# Antibody Fv mutations against a putative pre-16S rRNA nuclease

Target, a putative pre-16S rRNA nuclease from Actinomycetota (possibly one domain of it): MKIVALDFGSARTGVAVSDATGTIARPLEVVERASSPDGLARVRAIVHEQEAERVVVGLPLTLRGEQGSQALATEEFVRALQDALEVPVESYDERFTTTLAAGAPGTAPEDARAAAHLLDSYLTRMRAR

Starting Fv, with heavy (HC) and light (LC) chains each numbered sequentially: VH: EVKLLESGPGLVQPSQTLSLTCTVSGFSLTDHSTSWVRQPPGKGLEWIAAIRQKGSKYYNSALKSRLSINRDTSKSQVFLKMNSLQTEDTAIYFCTRNHGGYIFKYWGPGTMVTVSS VL: DIQMTQSPPSLSASLGDKVTITCQASQDINDQLAWYQQKPGKAPRQLIRYASRLELGTPSRFSGSGSGRDFSFSISNVASEDIASYYCLQFYDGWTFGAGTKLEIK

Co-folded model of the target and the binder:
């Protein structure tokens, strides 16, 4: 199963993709203003180009599981994607994901690398389901 | 307006091959996924095959060895073939298009296929 | 493959009743479940997507809830036009319909 993961931010959203077996996550790109009409169109184009079968969006809950303003904005983005895409869109609790510190080695953008770690966490938990 | 219309042979004999056509309008097959779903008389719905906008094909695992889905995008047509028909393949066959959230929103009226000697 | 167990296979209700139909998935499917209505001789109509999101044009007396493996669909204030069969559909991995529930009015 090929999966696209989004690490949503109102200004910058990191994008990662899995291989066709759903085993290896890779950073892909950054989408600016992903909730805007142009941003949603770019996400839709990525899903089409990658032939993704599912989209996963990180949901930034507090350590107590509470929804802050970022979590509410993320849920609005998830609903917009569910309306715009022809593949399932799932939110995923980011408390299961370890975020890398800024400045980690690599050539991919930091936001895209963060999305790859989110996707790695998701793929690991999918195997336990 | 999105429309789908199934056409098929009606009556077929066991061991023959079923050929169904779905003719669509109001959208392009290169923009949306199209599926076949069947329903035996008095029974429930069963998804059987799909073709995605870039041509990737998906089959119900129980039926996969007997199924072939294809399309002609220039004619707005999706085709289903099912080999080695048996009486339990008697059903209404629906053509349907996915919409937001990978779900079947737009349906044709269905075509009845009876497999009988 | 994901299996869906839908209960009950049939219901008999009076006008104005509340009825509830359940679906259980063989694995966690998050909220990726839809509900369909099929009237006799007609194609199915989608009522609910993502377990609880009503489709445009679905009357508010229809509702859905659940996540993970256990899902419920309810009709409050059952009306004569609700005579139909109802199906859940998982869309988490492939597509699997529940066996259906036939609703009859007394």
């Amino acid at each position: 199963m090929k999966i696209v993961a989004l690490d949503f931010g109102s200004a910058r959203t990191g994008v990662a993709v899995s291989d066709a077996t759903g085993t290896i996550a890779r950073p892909l790109e950054v989408v600016e203003r992903a909730s805007s009409p142009d941003g949603l169109a770019r996400v839709r184009a990525i899903v089409h180009e990658q032939e993704a079968e599912r989209v996963v969006v990180g949901l930034p809950l507090t350590l107590r599981g509470e929804q802050g303003s970022q979590a509410l904005a993320t849920e609005e983005f998830v609903r917009a994607l569910q309306d715009a895409l022809e593949v399932p869109v799932e939110s995923y609790d980011e408390r299961f994901t370890t975020t890398l510190a800024a400045g980690a080695p690599g050539t991919a953008p930091e936001d895209a690398r963060a999305a790859a770690h989110l996707l790695d966490s998701y793929l690991t938990r999918m195997r336990a389901r | 307006e999105v429309k789908l219309l199934e056409s098929g042979p009606g009556l077929v004999q066991p061991s023959q091959t079923l050929s169904l056509t779905c003719t669509v309008s109001g959208f392009s097959l290169t923009d949306h996924s199209t599926s076949w779903v069947r329903q035996p008389p008095g029974k429930g719905l069963e998804w059987i095959a799909a073709i995605r906008q870039k041509g990737s094909k998906y089959y119900n695992s129980a039926l996969k060895s007997r199924l072939s889905i294809n399309r002609d995008t220039s004619k707005s047509q999706v085709f289903l073939k099912m080999n080695s028909l048996q009486t339990e393949d008697t059903a209404i066959y629906f053509c349907t298009r996915n919409h937001g959230g990978y779900i079947f929103k737009y349906w044709g009226p269905g075509t009845m296929v009876t497999v009988s000697s | 493959d994901i299996q869906m167990t839908q209960s009950p296979p049939s219901l008999s209700a009076s006008l104005g009743d509340k009825v509830t139909i359940t679906c259980q998935a063989s694995q966690d499917i998050n909220d990726q479940l839809a509900w369909y209505q099929q009237k006799p001789g007609k194609a199915p109509r989608q009522l609910i997507r993502y377990a609880s999101r009503l489709e445009l044009g679905t009357p508010s007396r229809f509702s859905g809830s659940g996540s993970g493996r256990d899902f419920s669909f309810s009709i409050s204030n059952v009306a004569s036009e609700d005579i139909a069969s109802y199906y859940c559909l998982q869309f988490y991995d492939g597509w699997t319909f529940g066996a259906g529930t036939k609703l009859e009015i007394k």

Every structure and binding outcome here is a computational prediction, not a measurement.

## HC Y102G

Predicted affinity rises sharply with HC Y102G, which becomes the current lead. The CDR-H3 tyrosine packs against target E86, V87 and P88, whereas glycine makes a backbone-to-backbone hydrogen bond with E86. HC Q53 also gains a bond to E86. Removing the ring probably lets the two main chains meet.

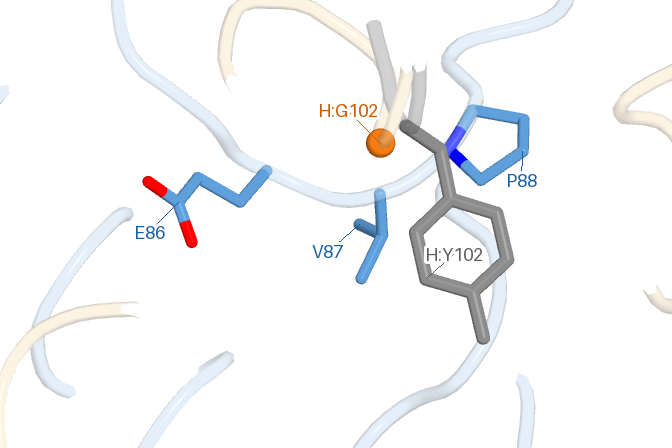
HC Y102G beside target E86, V87 and P88, with the old side chain gray, the new one orange and target residues blue. These views use one predicted model apiece and draw its polar contacts as dashes; the description keeps to bonds found in a majority of the models.

## HC D31G and LC F91L

This pair makes predicted binding much weaker. HC D31G, in CDR-H1, loses a backbone hydrogen bond to target R44. In CDR-L3, leucine keeps the phenylalanine's packing on target P88 and adds a backbone bond to target R54. HC G102 and Q53 both lose their bonds to target E86, which may matter, but neither mutation can be singled out.

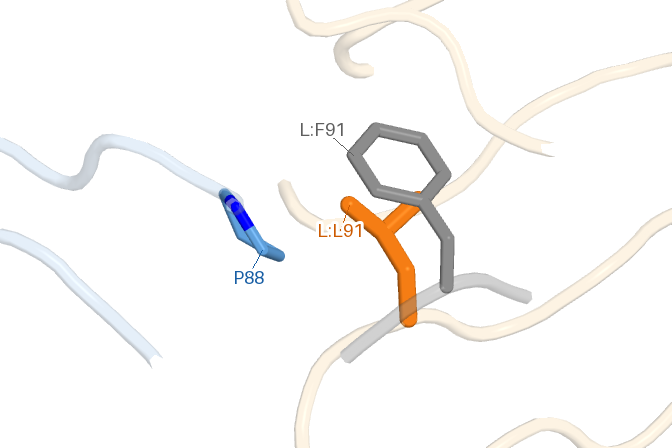
LC F91L next to target P88.

## LC N30H

LC N30H is expected to hurt. The CDR-L1 asparagine both packs against and hydrogen-bonds to target E90, while histidine only packs. The larger ring may fit less well beside this carboxylate.

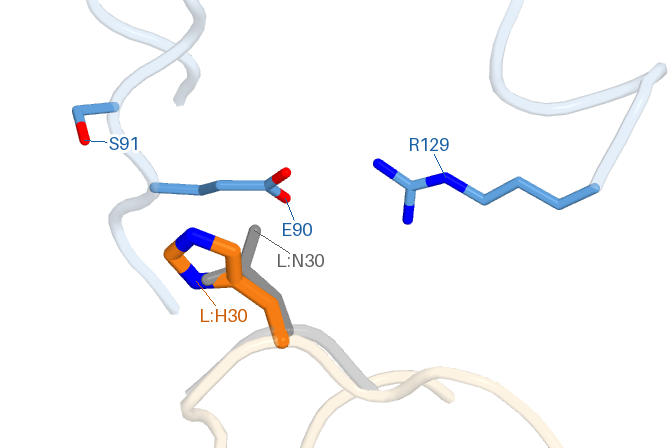
LC N30H with target E90, S91 and R129.

## LC N30L and LC Y50E

Together, LC N30L and Y50E have a strongly negative predicted effect. The candidate cannot be placed reliably, so its contacts are unknown. Leucine cannot reproduce the asparagine's hydrogen bond to target E90. Glutamate brings negative charge to an acidic surface, replacing a CDR-L2 tyrosine that rests on target Q82 and bonds to the V89 backbone. Either could be responsible.

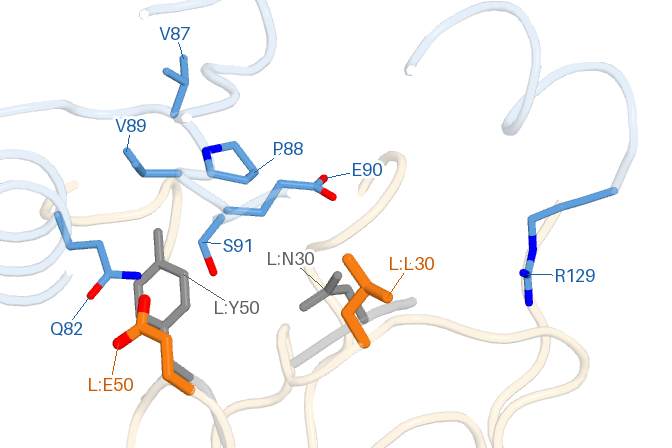
LC Y50E and N30L with target Q82, V87 to S91 and R129.

## LC R53M

Predicted affinity falls steeply with LC R53M. Despite lying near the like-charged target R79, this CDR-L2 arginine packs against it, hydrogen-bonds to Q82 and forms a salt bridge with D83. Methionine only grazes these helix residues, suggesting that length is no substitute for the charged, hydrogen-bonding tip.

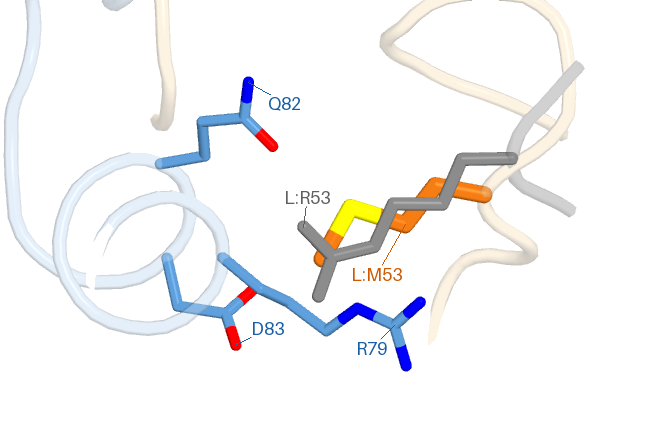
LC R53M facing target R79, Q82 and D83.

## HC G100K and LC Y50N

Predicted binding is about the same with HC G100K and LC Y50N, so the current lead stays. The CDR-H3 lysine packs against target D83, which glycine scarcely reaches. Asparagine gives up the tyrosine's packing on target Q82 and its bond to the V89 backbone. Gains and losses may cancel. Hydrogen bonds from HC Q53 to target E86 and LC N30 to target E90 also disappear, so neither seems indispensable.

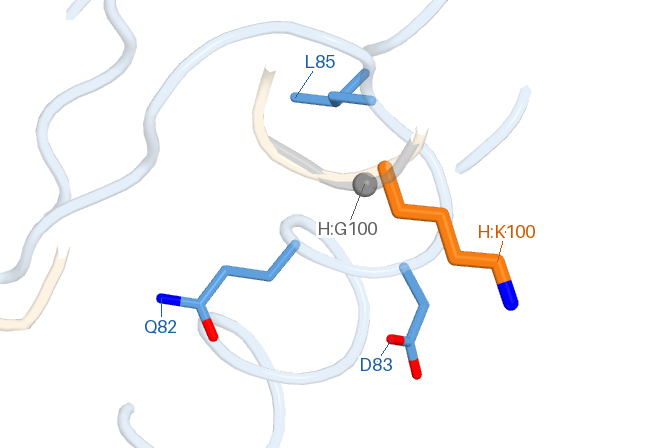
HC G100K near target Q82, D83 and L85.

## HC S33Y

The predicted effect of HC S33Y is neutral, and it is not kept. Serine and tyrosine both hydrogen-bond to target E86 through their backbone, and the ring adds packing on that residue. This CDR-H1 position apparently tolerates bulk without rewarding it.

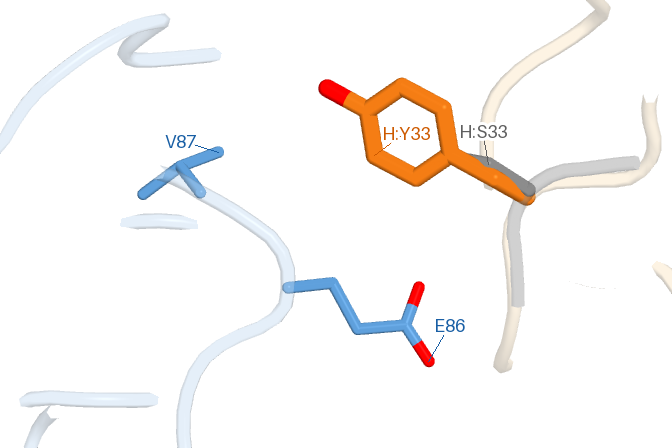
HC S33Y beside target E86 and V87.

## HC G101R and LC Y50F

Combining HC G101R with LC Y50F is expected to hurt badly. No dependable binding pose emerges. In the current lead, HC G101 pairs its backbone with that of target L85, a close approach that arginine could obstruct. Phenylalanine lacks the hydroxyl available to bond with target V89. The earlier tolerance of LC Y50N points toward the arginine, but does not isolate it.

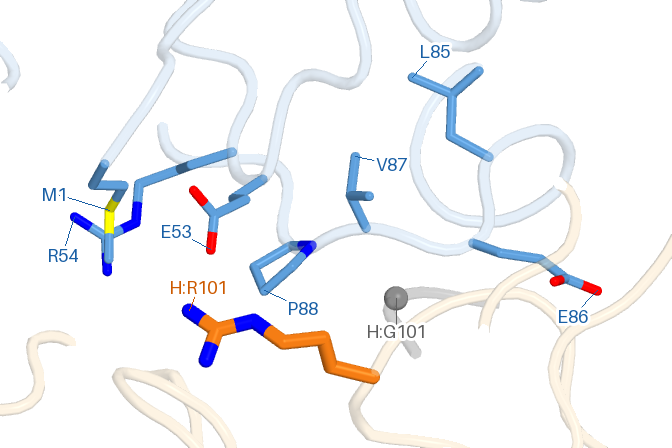
HC G101R laid onto the earlier design's pose, with target M1, E53, R54 and L85 to P88.

## HC G102H and LC R53E

With HC G102H and LC R53E, predicted binding is far weaker. The pose is again too uncertain to read. Histidine restores a ring where glycine bonds to the target E86 backbone, and glutamate would face target D83 with a like charge instead of a salt bridge. Both are plausible liabilities, though their shares are unknown.

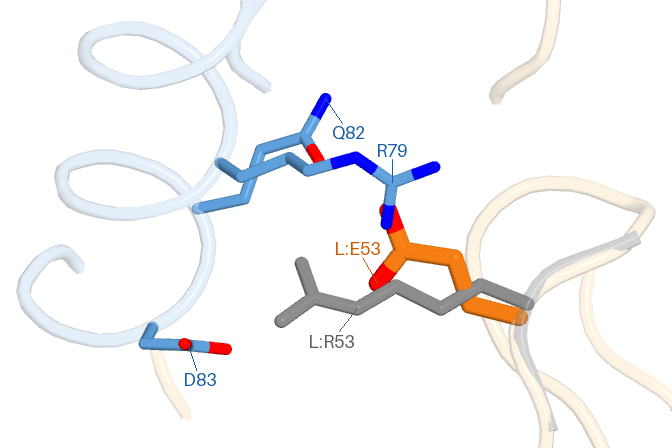
LC R53E laid onto the earlier design's pose, with target R79, Q82 and D83.

## HC N98I

Predicted affinity falls with HC N98I. Both asparagine and isoleucine make only marginal contact with target E86. HC Q53 loses its bond to E86, but that loss is tolerated elsewhere, so the contacts do not explain the result. The branched side chain might disturb the shape of CDR-H3.

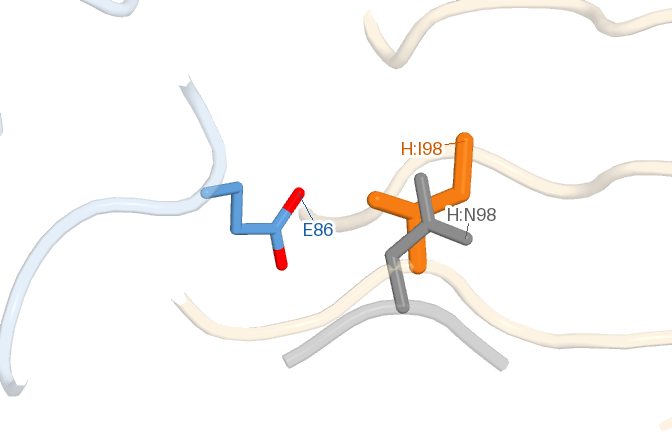
HC N98I near target E86.

## LC N30S and LC Y92W

LC N30S with Y92W leaves predicted affinity essentially unchanged, and neither is carried forward. Serine preserves the hydrogen bond to target E90 with less packing. In CDR-L3, tryptophan keeps the backbone bond and packing with target R54, but exchanges the tyrosine's other bonds to R54 and R129 for packing on E90 and M126. The trade appears roughly even.

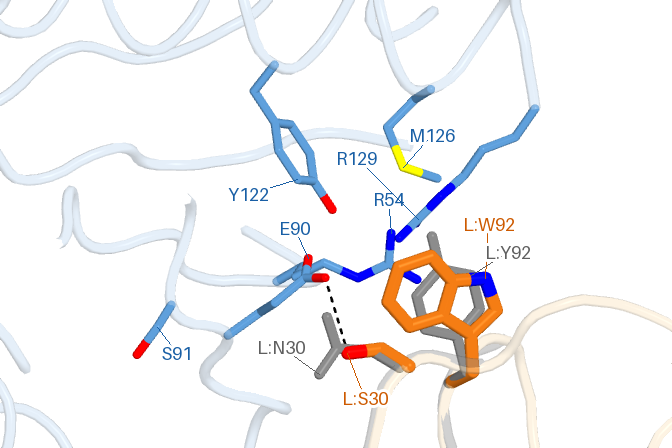
LC Y92W and N30S with target R54, E90, S91, Y122, M126 and R129.

## HC T30N and LC D93Q

HC T30N and LC D93Q make no appreciable difference to predicted binding, so the current lead stands. The CDR-H1 asparagine gains a backbone hydrogen bond to target H48, which threonine only brushes. The CDR-L3 glutamine packs on target M1 just as aspartate does, suggesting that this contact needs no charge.

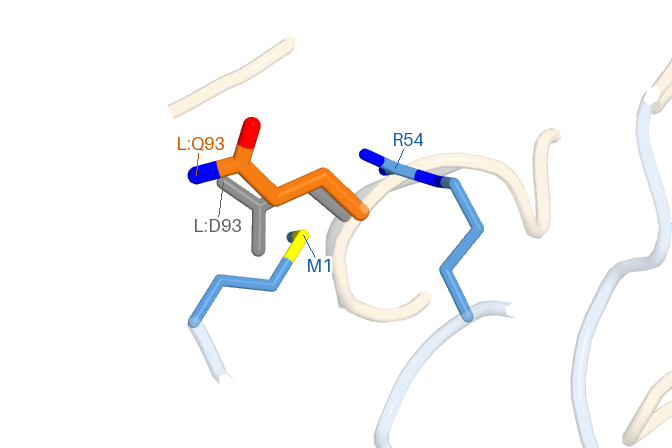
LC D93Q beside target M1 and R54.

## HC H99G and LC F91Y

Predicted binding is stronger with HC H99G and LC F91Y, and this candidate becomes the current lead. The CDR-H3 histidine lies at the fringe of target D83 and E86, and glycine stays marginal to E86. Tyrosine retains aromatic packing on target P88. Several CDR-H1 and CDR-H2 contacts with E86 fade, while CDR-H2 gains contacts with target H48, E51 and E53. The Fv may sit slightly differently, but neither mutation alone can be credited.

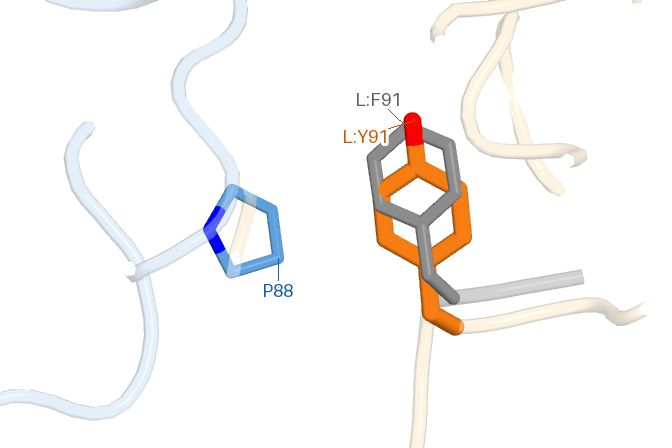
LC F91Y against target P88.

## HC G100P and LC W95R

Adding HC G100P and LC W95R has a positive predicted effect, and both join the current lead. Proline lightly touches target Q82 and D83 as well as L85 and E86, which glycine already skims. Neither tryptophan nor arginine at this CDR-L3 position contacts the target consistently. Elsewhere, HC R52 gains a hydrogen bond to the target E51 backbone and LC Q32 to target E90, while HC Q53 loses its bond to target H48. The benefit may be indirect, through a stiffer CDR-H3 or altered packing between HC and LC.

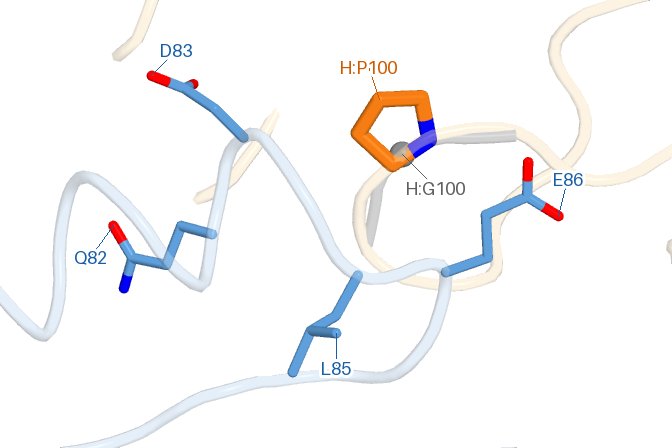
HC G100P near target Q82, D83, L85 and E86.

## The resulting design

The best design carries HC H99G, G100P and Y102G with LC F91Y and W95R. Its modelled interface is confident, and its predicted binding is much stronger than that of the starting Fv.

Final sequence: VH: EVKLLESGPGLVQPSQTLSLTCTVSGFSLTDHSTSWVRQPPGKGLEWIAAIRQKGSKYYNSALKSRLSINRDTSKSQVFLKMNSLQTEDTAIYFCTRNGPGGIFKYWGPGTMVTVSS VL: DIQMTQSPPSLSASLGDKVTITCQASQDINDQLAWYQQKPGKAPRQLIRYASRLELGTPSRFSGSGSGRDFSFSISNVASEDIASYYCLQYYDGRTFGAGTKLEIK

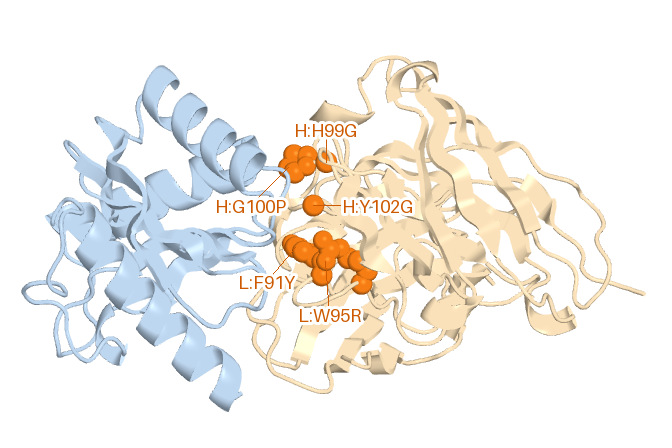
The whole final complex, with the target pale blue, the binder pale orange and side chains that differ from the start as orange spheres.

## What the target wants

The predictions favor close main-chain contact with the target's L85–E86 loop, provided by glycines at HC 101 and 102. They also favor arginine at LC 53 for target D83, which LC R49 engages too. These glycines and LC R53 are the first residues to preserve.

Around that center, the favored designs place an aromatic ring at LC 91 on target P88, a small polar residue at LC 30 by target E90, and an aromatic residue at LC 92 against target R54. In the final model, HC R97 forms a salt bridge with target E86, LC Y50 contacts target Q82 and V89, and CDR-H2 covers target H48 to E53. Glycine and proline at HC 99 and 100 look suitable, with support only from paired mutations.

The predictions argue against rings at HC 102, removing the positive charge at LC 53, histidine at LC 30, isoleucine at HC 98 and, less certainly, bulk at HC 101. Extra packing alone, as at HC 33, brings no predicted gain.